# Side-chain swaps in a minibinder for a protein adenylyltransferase

The target was a protein adenylyltransferase from Pseudomonadaceae, possibly a single domain of the enzyme. Its binding site lay along a helix bearing both acidic and hydrophobic side chains, with loops nearby.

Target sequence: MAEPSDPPHGPGVDDHYYVAGYTVEDDPFVDANGVLLNNLGLTDTASLSVAEADLSSARLIELLENPIKGEFSLAHLCAIHGHIFQDVYPWAGQPRLVDTGKGDTMFLPHQLIEERFRGVTERLSRTRFLSDLHGDLEAFSNEAGTVFAEINHIHTFREGNGRTQREFLALLAARAGFEISWAGVSDRAMIEACAEARQLHEPSCRKLIRLIKLNATRLVTY

Starting binder, 65 residues with two helices: MRRRFLRLALRYLGRIIERLRRMLAGMDRNASAGPKELMERIIEYLPRLRRKIRRKYLRRFRRER

Here is the predicted structure of the unmutated complex.
């Protein structure tokens, strides 16, 4: 399960940009000024970011005690996002309907999300969702890192991907007998690791696999 | 490890509740009813969640003595 964590980003501006000819007017999850539609009546991104961090953290704490069960499908990922962000976003649990990028990374075209995530679920089924890797740190970190990189590239949601993906991965890690702590992993380290997996020249999951390996510990069975 | 997370959760929920109360108190009396009602429900709910977590924390503390 995911730890309660620091706010997802510093205050201020949504640093995603639209690609493939999309504009803010095409995005049903933002208002006319580009601020994410929210349940709080907030009209500036800085205020929204603060409230989002508090409200989503409260819902993540609920998952410590009652994780969301599912088949590790897109629907399962959406249920996790829906739970975490239900107090913040009216679109919580819904995949994005526009194409976006961040920094040097252009994320998967939104029309391909469902199909590509089906491939993730199929891949996971081959190890019975990592349970076949139980206790094997090397095999677990290799497979978890590869899957996490793919899920991050799919980038299912308009916002809230990081927390949702970490919870999804925590459920898989538990099946393999591991717990991952992200407390010592900076946002920059995570961004660099995910960017390595998608770079044009010599793409590699090496950094991401190493981050997982270094921060995974064996679960204590009681 | 689970006990460590429960203790952190209790502290964090306490801070969250206090910040949300301040946010609600600062909202314009003429502001939209929907956001205010949502905030009021959350502020009412979070102490119940905190008590649930506290009970689990105390059970773990007693068993580990």
């Amino acid at each position: 399960m995911a730890e309660p964590s620091d706010p997802p980003h510093g205050p201020g501006v949504d640093d995603h940009y639209y690609v493939a000819g999309y504009t803010v007017e095409d995005d049903p999850f933002v208002d006319a000024n580009g601020v994410l539609l929210n349940n709080l009546g907030l009209t500036d991104t800085a205020s929204l970011s603060v409230a989002e961090a508090d409200l989503s953290s409260a819902r993540l704490i609920e998952l410590l005690e009652n994780p969301i069960k599912g088949e590790f499908s897109l629907a399962h990922l959406c249920a996790i996002h829906g739970h975490i962000f239900q107090d913040v976003y009216p679109w919580a649990g819904q995949p994005r309907l526009v194409d976006t990028g961040k920094g040097d990374t252009m994320f998967l075209p939104h029309q391909l999300i469902e199909e590509r995530f089906r491939g993730v679920t199929e891949r996971l089924s081959r190890t019975r969702f990592l349970s076949d890797l139980h206790g094997d740190l090397e095999a677990f970190s290799n497979e978890a890192g590869t899957v996490f990189a793919e899920i991050n590239h799919i980038h299912t949601f308009r916002e809230g991907n990081g927390r949702t993906q970490r919870e999804f991965l925590a459920l898989l890690a538990a099946r393999a007998g591991f717990e991952i702590s992200w407390a010592g992993v900076s946002d920059r380290a995570m961004i660099e690791a995910c960017a390595e997996a998608r770079q044009l020249h010599e793409p590699s999951c090496r950094k991401l696999i190493r981050l997982i390996k270094l921060n995974a510990t064996r679960l204590v069975t009681y | 490890m689970r006990r460590r997370f429960l203790r952190l959760a209790l502290r964090y929920l306490g801070r969250i509740i206090e910040r949300l109360r301040r946010m609600l108190a600062g909202m314009d009396r003429n502001a939209s009813a929907g956001p205010k009602e949502l905030m009021e429900r959350i502020i009412e709910y979070l102490p119940r969640l905190r008590r649930k977590i506290r009970r689990k924390y105390l059970r773990r503390f007693r068993r580990e003595r």

All structures and binding effects described here were inferred by computation, and none was observed in an experiment.

At the start, the binder's first helix lay along target Asp54, Leu55, Ser57, Ala58 and Ile61. Its second ran from the target's Asn39–Leu40 loop past Asp87 to Glu62 and Glu65. Each variant was built on the best design so far, the incumbent, and compared with it.

## Variant 1: R2L/L38V

Relative to the starting design, R2L/L38V made a poorer predicted binder. Binder Arg2 had only grazed target Leu64, while binder Leu38 had rested against target Asn39. Valine is shorter and less suited to a helix, but the variant could not be placed reliably on the target, so the cause remained open.

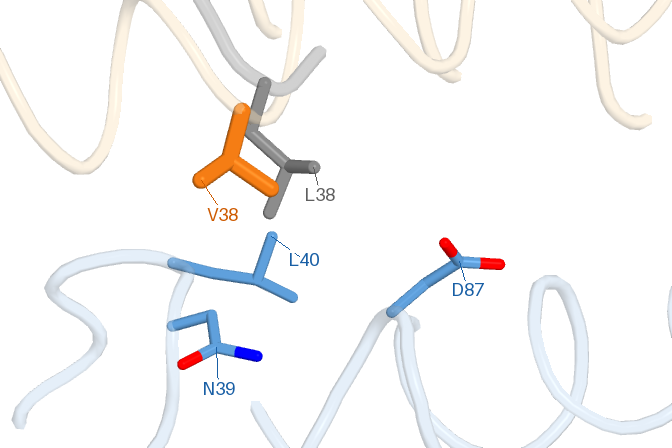
L38V near target Asn39, Leu40 and Asp87, with the old side chain gray, the new one orange and target residues blue. The close-ups each come from a single predicted structure, whose polar contacts are dashed; the text counts only contacts that most of the models share.

## Variant 2: F5Q

With F5Q, the binder was predicted to bind more strongly. In the first helix, Phe5 had lain against target Glu3 and Glu179. Gln5 hydrogen-bonded to Glu179, and binder Leu46 gained contact with target Ala58. An amide plausibly suited these acidic surroundings better than a nonpolar ring. This variant became the incumbent.

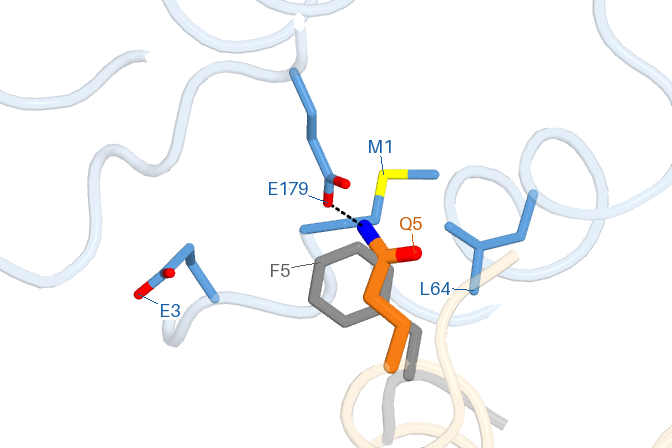
F5Q with target Met1, Glu3, Leu64 and Glu179.

## Variant 3: L20Y/Y45F

The computed outcome for L20Y/Y45F, against the incumbent, was a loss. Binder position 20 shifted its contact from target Leu55 to Asp54. In the second helix, Phe45 touched target Arg59 and Glu62 but lacked tyrosine's hydrogen bond to Glu62. Other contacts rearranged, with binder Ile42 leaving target Asp87, so neither swap could be singled out.

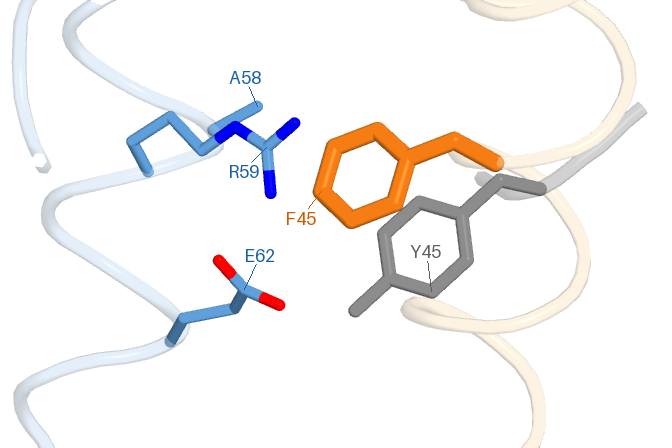
Y45F with target Ala58, Arg59 and Glu62.

## Variant 4: Y12F/P35V

Y12F/P35V made a far poorer predicted binder than the incumbent. Binder Tyr12 had been nestled against target Ala2, Glu3 and Pro4, and binder Pro35 against target Leu40. No dependable binding arrangement emerged, leaving no new contacts to explain the drop.

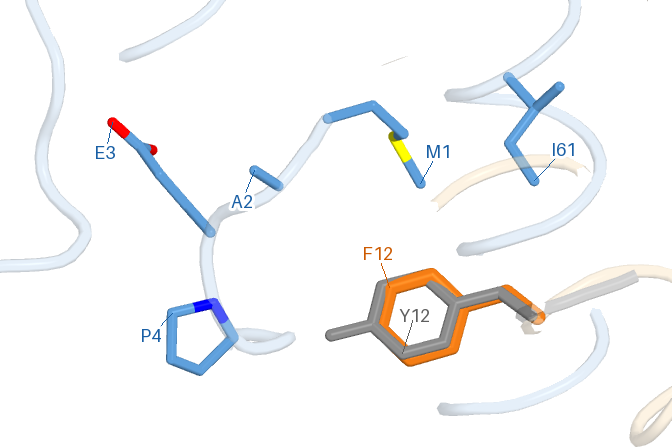
Y12F with target Met1, Ala2, Glu3, Pro4 and Ile61.

## Variant 5: I16Y/Y45T

Carrying I16Y/Y45T, the binder was expected to bind much less strongly. Binder Ile16 had sat against target Asp54, and binder Tyr45 had touched and hydrogen-bonded to target Glu62. The model gave no trustworthy complex. Tyrosine may have crowded position 16, or threonine may have been too short to replace the ring at 45.

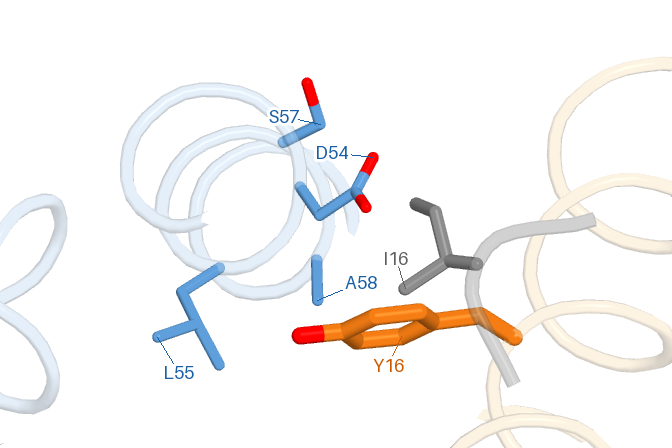
I16Y with target Asp54, Leu55, Ser57 and Ala58.

## Variant 6: L20Y/L38Q

The predicted result of L20Y/L38Q was a large gain. Binder Tyr20 kept leucine's contact with target Leu55 while also touching and hydrogen-bonding to Asp54. Binder Gln38 kept target Asn39, reached Leu40 and hydrogen-bonded to the backbone of Asp87. Binder Tyr12 also bonded to target Asp54, although Gln5 lost its bond to target Glu179.

Both new side chains combined surface contact with a hydrogen-bond donor, which probably suited this partly polar site. Since L20Y had also appeared in a losing pair, its effect may have depended on its partner. Both swaps entered the incumbent.

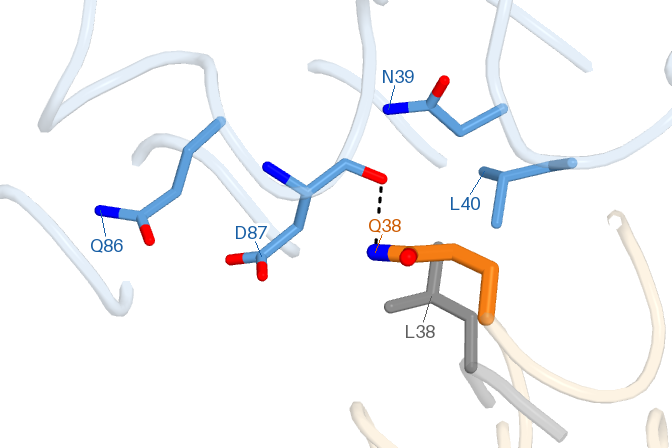
L38Q with target Asn39, Leu40, Gln86 and Asp87.

## Variant 7: L8F/R19W

Compared with the new incumbent, L8F/R19W made a poorer predicted binder. In the first helix, position 8 moved from target Met1 to Pro4. Arg19 had formed a salt bridge with target Asp54, which the uncharged Trp19 merely brushed. Binder Gln38 also lost target Leu40. Added bulk or lost charge might have contributed, but the pair did not separate them.

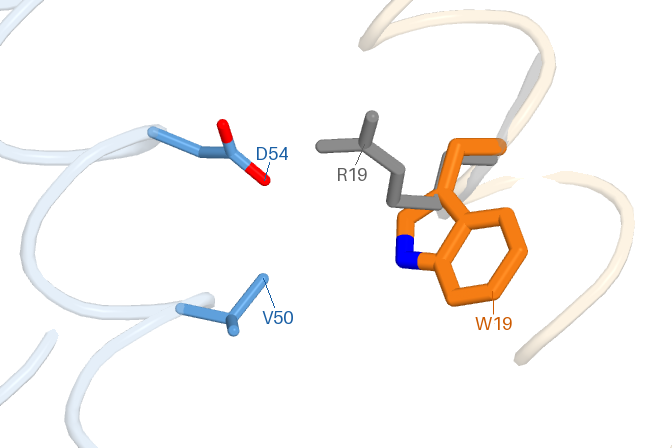
R19W with target Val50 and Asp54.

## Variant 8: I16L/Y45F

With I16L/Y45F, the binder was predicted to bind more tightly. Binder Leu16 touched target Asp54, as isoleucine had. Binder Phe45 gave up hydrogen bonds to target Arg59 and Glu62, but stayed against both and added Ala58. Binder Tyr12 lost its bond to target Asp54.

Leucine's preference for helices and broader nonpolar contact by the ring may have outweighed those losses. Y45F had been part of a loss in variant 3, so the credit belonged to the pair in this background. It became the incumbent.

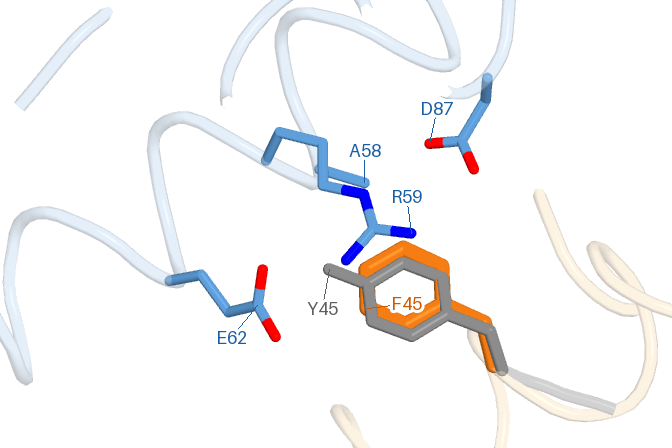
Y45F with target Ala58, Arg59, Glu62 and Asp87.

## Variant 9: Y12F/P35V

On this incumbent, the computed outcome for Y12F/P35V was a wash. Binder Phe12 kept target Ser57 and added Asp54 and Ile61. Binder Val35 kept target Leu40 but lost Gly41, and Gln38 lost side-chain contact with target Leu40 and Asp87. The same pair had fared far worse in variant 4, suggesting that the swaps adopted since had made the interface more tolerant.

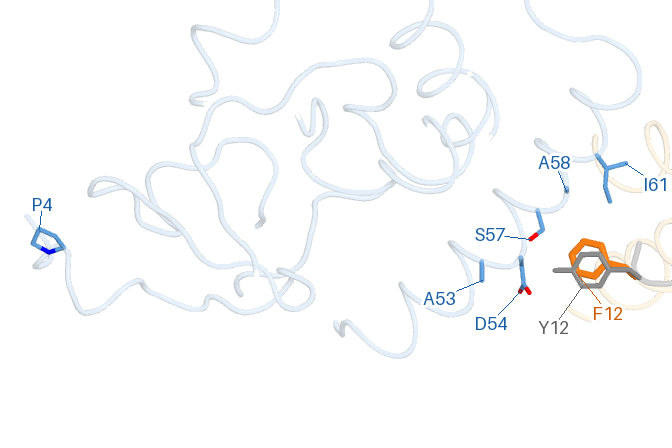
Y12F with target Pro4, Ala53, Asp54, Ser57, Ala58 and Ile61.

## Variant 10: R29G/I53L

R29G/I53L made a roughly equivalent predicted binder. Position 29, in the binder's loop, had no lasting target contact with either side chain. In the second helix, Leu53 kept target Glu65 but lost Ile61, a contact that appeared dispensable.

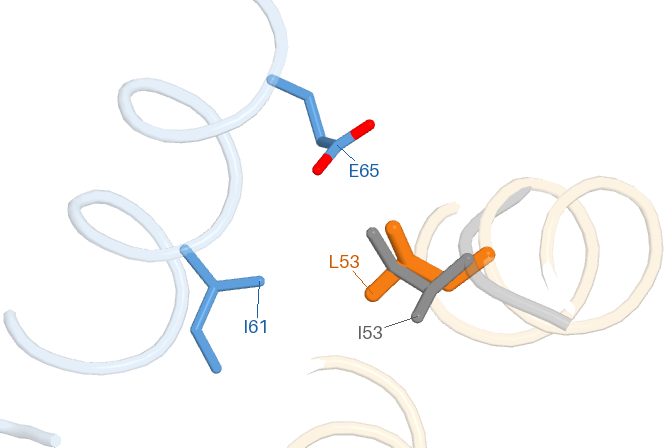
I53L with target Ile61 and Glu65.

## Variant 11: P35V/K36M

With P35V/K36M, the binder was expected to bind about as strongly. Binder Val35 retained target Leu40 without Gly41, and Gln38 again drew away from target Leu40 and Asp87. Neither Lys36 nor Met36 engaged the target steadily, which probably explained why that charge could be spared.

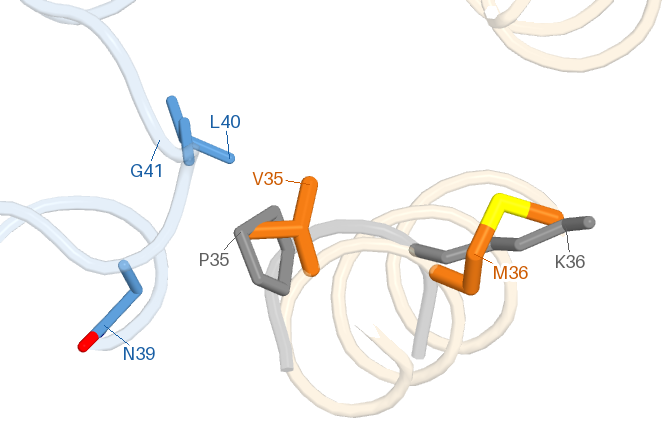
P35V/K36M with target Asn39, Leu40 and Gly41.

## Variant 12: Y12F/G34A

The predicted outcome for Y12F/G34A was a draw. Binder Phe12 again spread from target Ser57 to Asp54 and Ile61, and binder Ile42 regained target Asp87. Near the start of the second helix, Ala34 only skimmed target Asn39, as glycine had.

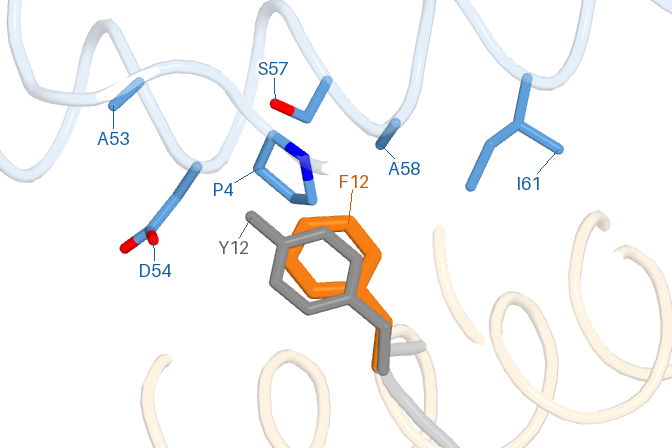
Y12F with target Pro4, Ala53, Asp54, Ser57, Ala58 and Ile61.

## Variant 13: Q5F/P35V

Q5F/P35V left the binder about equal to the incumbent in predicted affinity. Binder Gln5 by now only grazed target Met1, and the restored phenylalanine leaned on Leu64. Binder Val35 kept target Leu40 and Gly41, while Gln38 lost side-chain contact with target Leu40 and Asp87. Glutamine's early advantage may have faded with its bond to target Glu179.

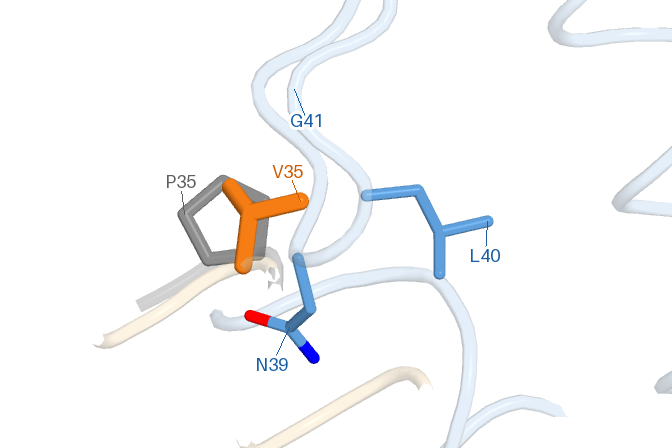
P35V with target Asn39, Leu40 and Gly41.

## Variant 14: S32E/E37N

Given S32E/E37N, the binder was modelled to bind about as well. Neither loop position 32 nor second-helix position 37 held a target contact before or after, so moving a negative charge between them apparently mattered little.

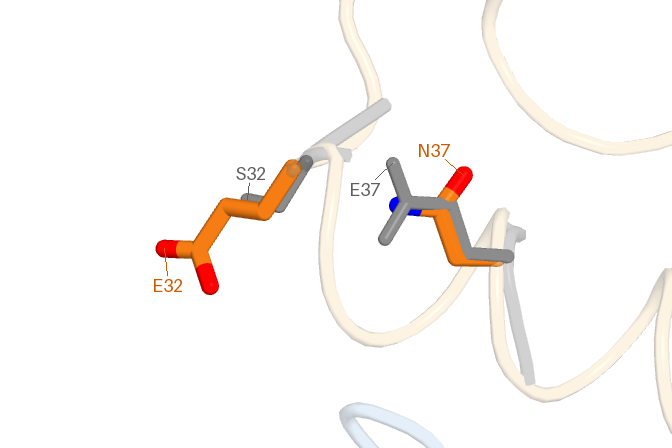
S32E/E37N, with no target residue close enough to be drawn.

## Variant 15: Y12F

For Y12F alone, the computed result was a wash. Binder Phe12 added target Asp54 and Ile61 to tyrosine's contact with Ser57, and binder Ile42 reached target Asp87. The hydroxyl was evidently unnecessary in this background, and the extra contacts brought no predicted benefit.

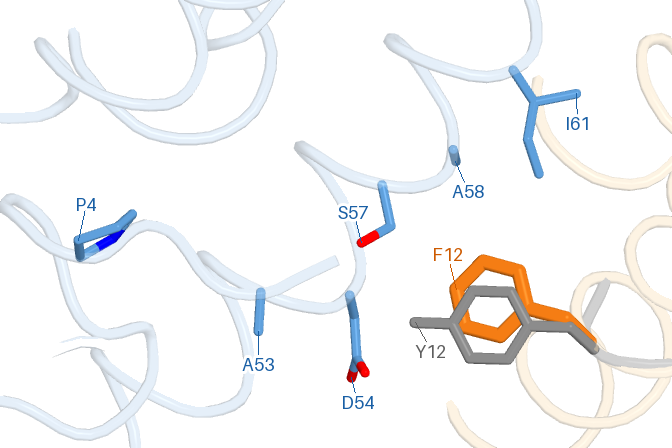
Y12F with target Pro4, Ala53, Asp54, Ser57, Ala58 and Ile61.

## Variant 16: R22G/P35V

R22G/P35V produced an essentially equivalent predicted binder. First-helix position 22 had no persistent target contact as arginine or glycine. Binder Val35 held target Leu40 but not Gly41, and Gln38 slipped off target Leu40, as in every P35V variant of this incumbent.

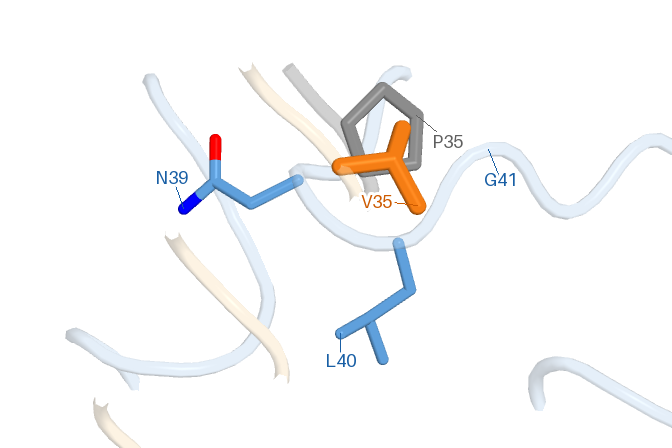
P35V with target Asn39, Leu40 and Gly41.

## Variant 17: L6V/Y12E

With L6V/Y12E, binding was predicted to be about as strong. Binder position 6 lost its faint touch on target Glu65. Binder Glu12 replaced a ring against target Ser57 with a negative charge near Asp54. Binder Arg15, however, formed a salt bridge to that aspartate, perhaps offsetting the repulsion. Farther along, binder Tyr57 hydrogen-bonded to target Glu65, while binder Ile53 and Lys56 lost some contact.

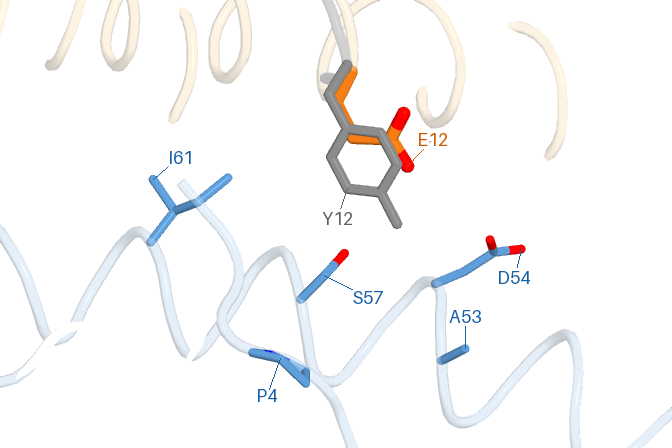
Y12E with target Pro4, Ala53, Asp54, Ser57 and Ile61.

## Variant 18: R15L/R19N

The predicted outcome for R15L/R19N was a tie. Binder position 15 had no steady target contact either way, and Asn19 gave up arginine's salt bridge to target Asp54. The bridge thus seemed optional, and its removal alone was unlikely to explain variant 7.

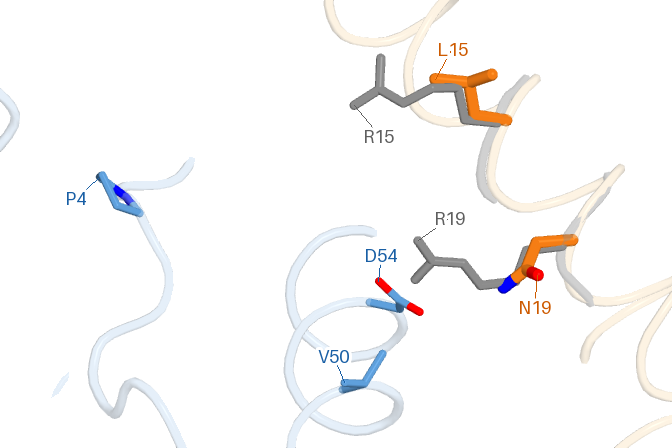
R19N and R15L with target Pro4, Val50 and Asp54.

## The resulting design

The best design was variant 8, carrying F5Q/I16L/L20Y/L38Q/Y45F. It had a confidently modelled interface and was predicted to bind far better than the starting binder.

Final sequence: MRRRQLRLALRYLGRLIERYRRMLAGMDRNASAGPKEQMERIIEFLPRLRRKIRRKYLRRFRRER

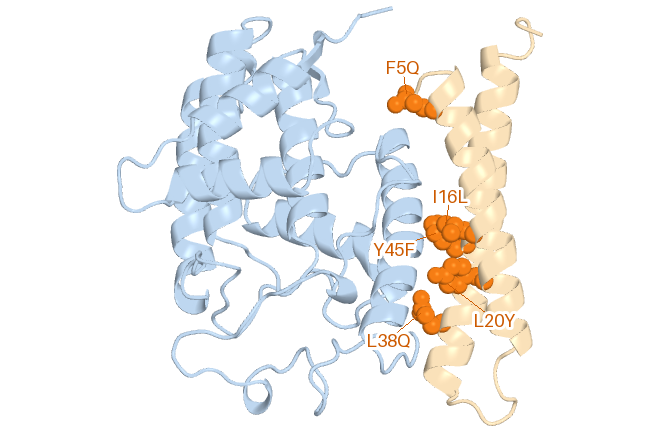
The whole final complex, with the target pale blue, the binder pale orange and side chains that differ from the start as orange spheres.

## What this target wants from a binder

The predictions favored nonpolar side chains along the target helix, with hydrogen-bond donors beside them. The largest gain paired binder Tyr20, against target Asp54 and Leu55, with binder Gln38, reaching the backbone of target Asp87. Next to these, the models favored leucine at binder position 16 together with phenylalanine at 45, the ring covering target Ala58, Arg59 and Glu62.

Binder Ala9, Leu13, Ile42 and Leu49 supplied further nonpolar contact along target Leu55, Ala58 and Ile61, and binder Lys56 paired with target Glu65, though none was tested by a swap. Once the interface was established, binder positions 5, 12, 35 and 53 tolerated changes, as did those away from the target.

The combinations to avoid, according to the predictions, were tyrosine at binder position 16 with threonine at 45, bulky aromatics at both 8 and 19, and valine at 38 with leucine at 2. L20Y/Y45F and Y12F/P35V also fared badly before Gln38 and Leu16 were in place, so a swap's predicted worth depended on the rest of the binder.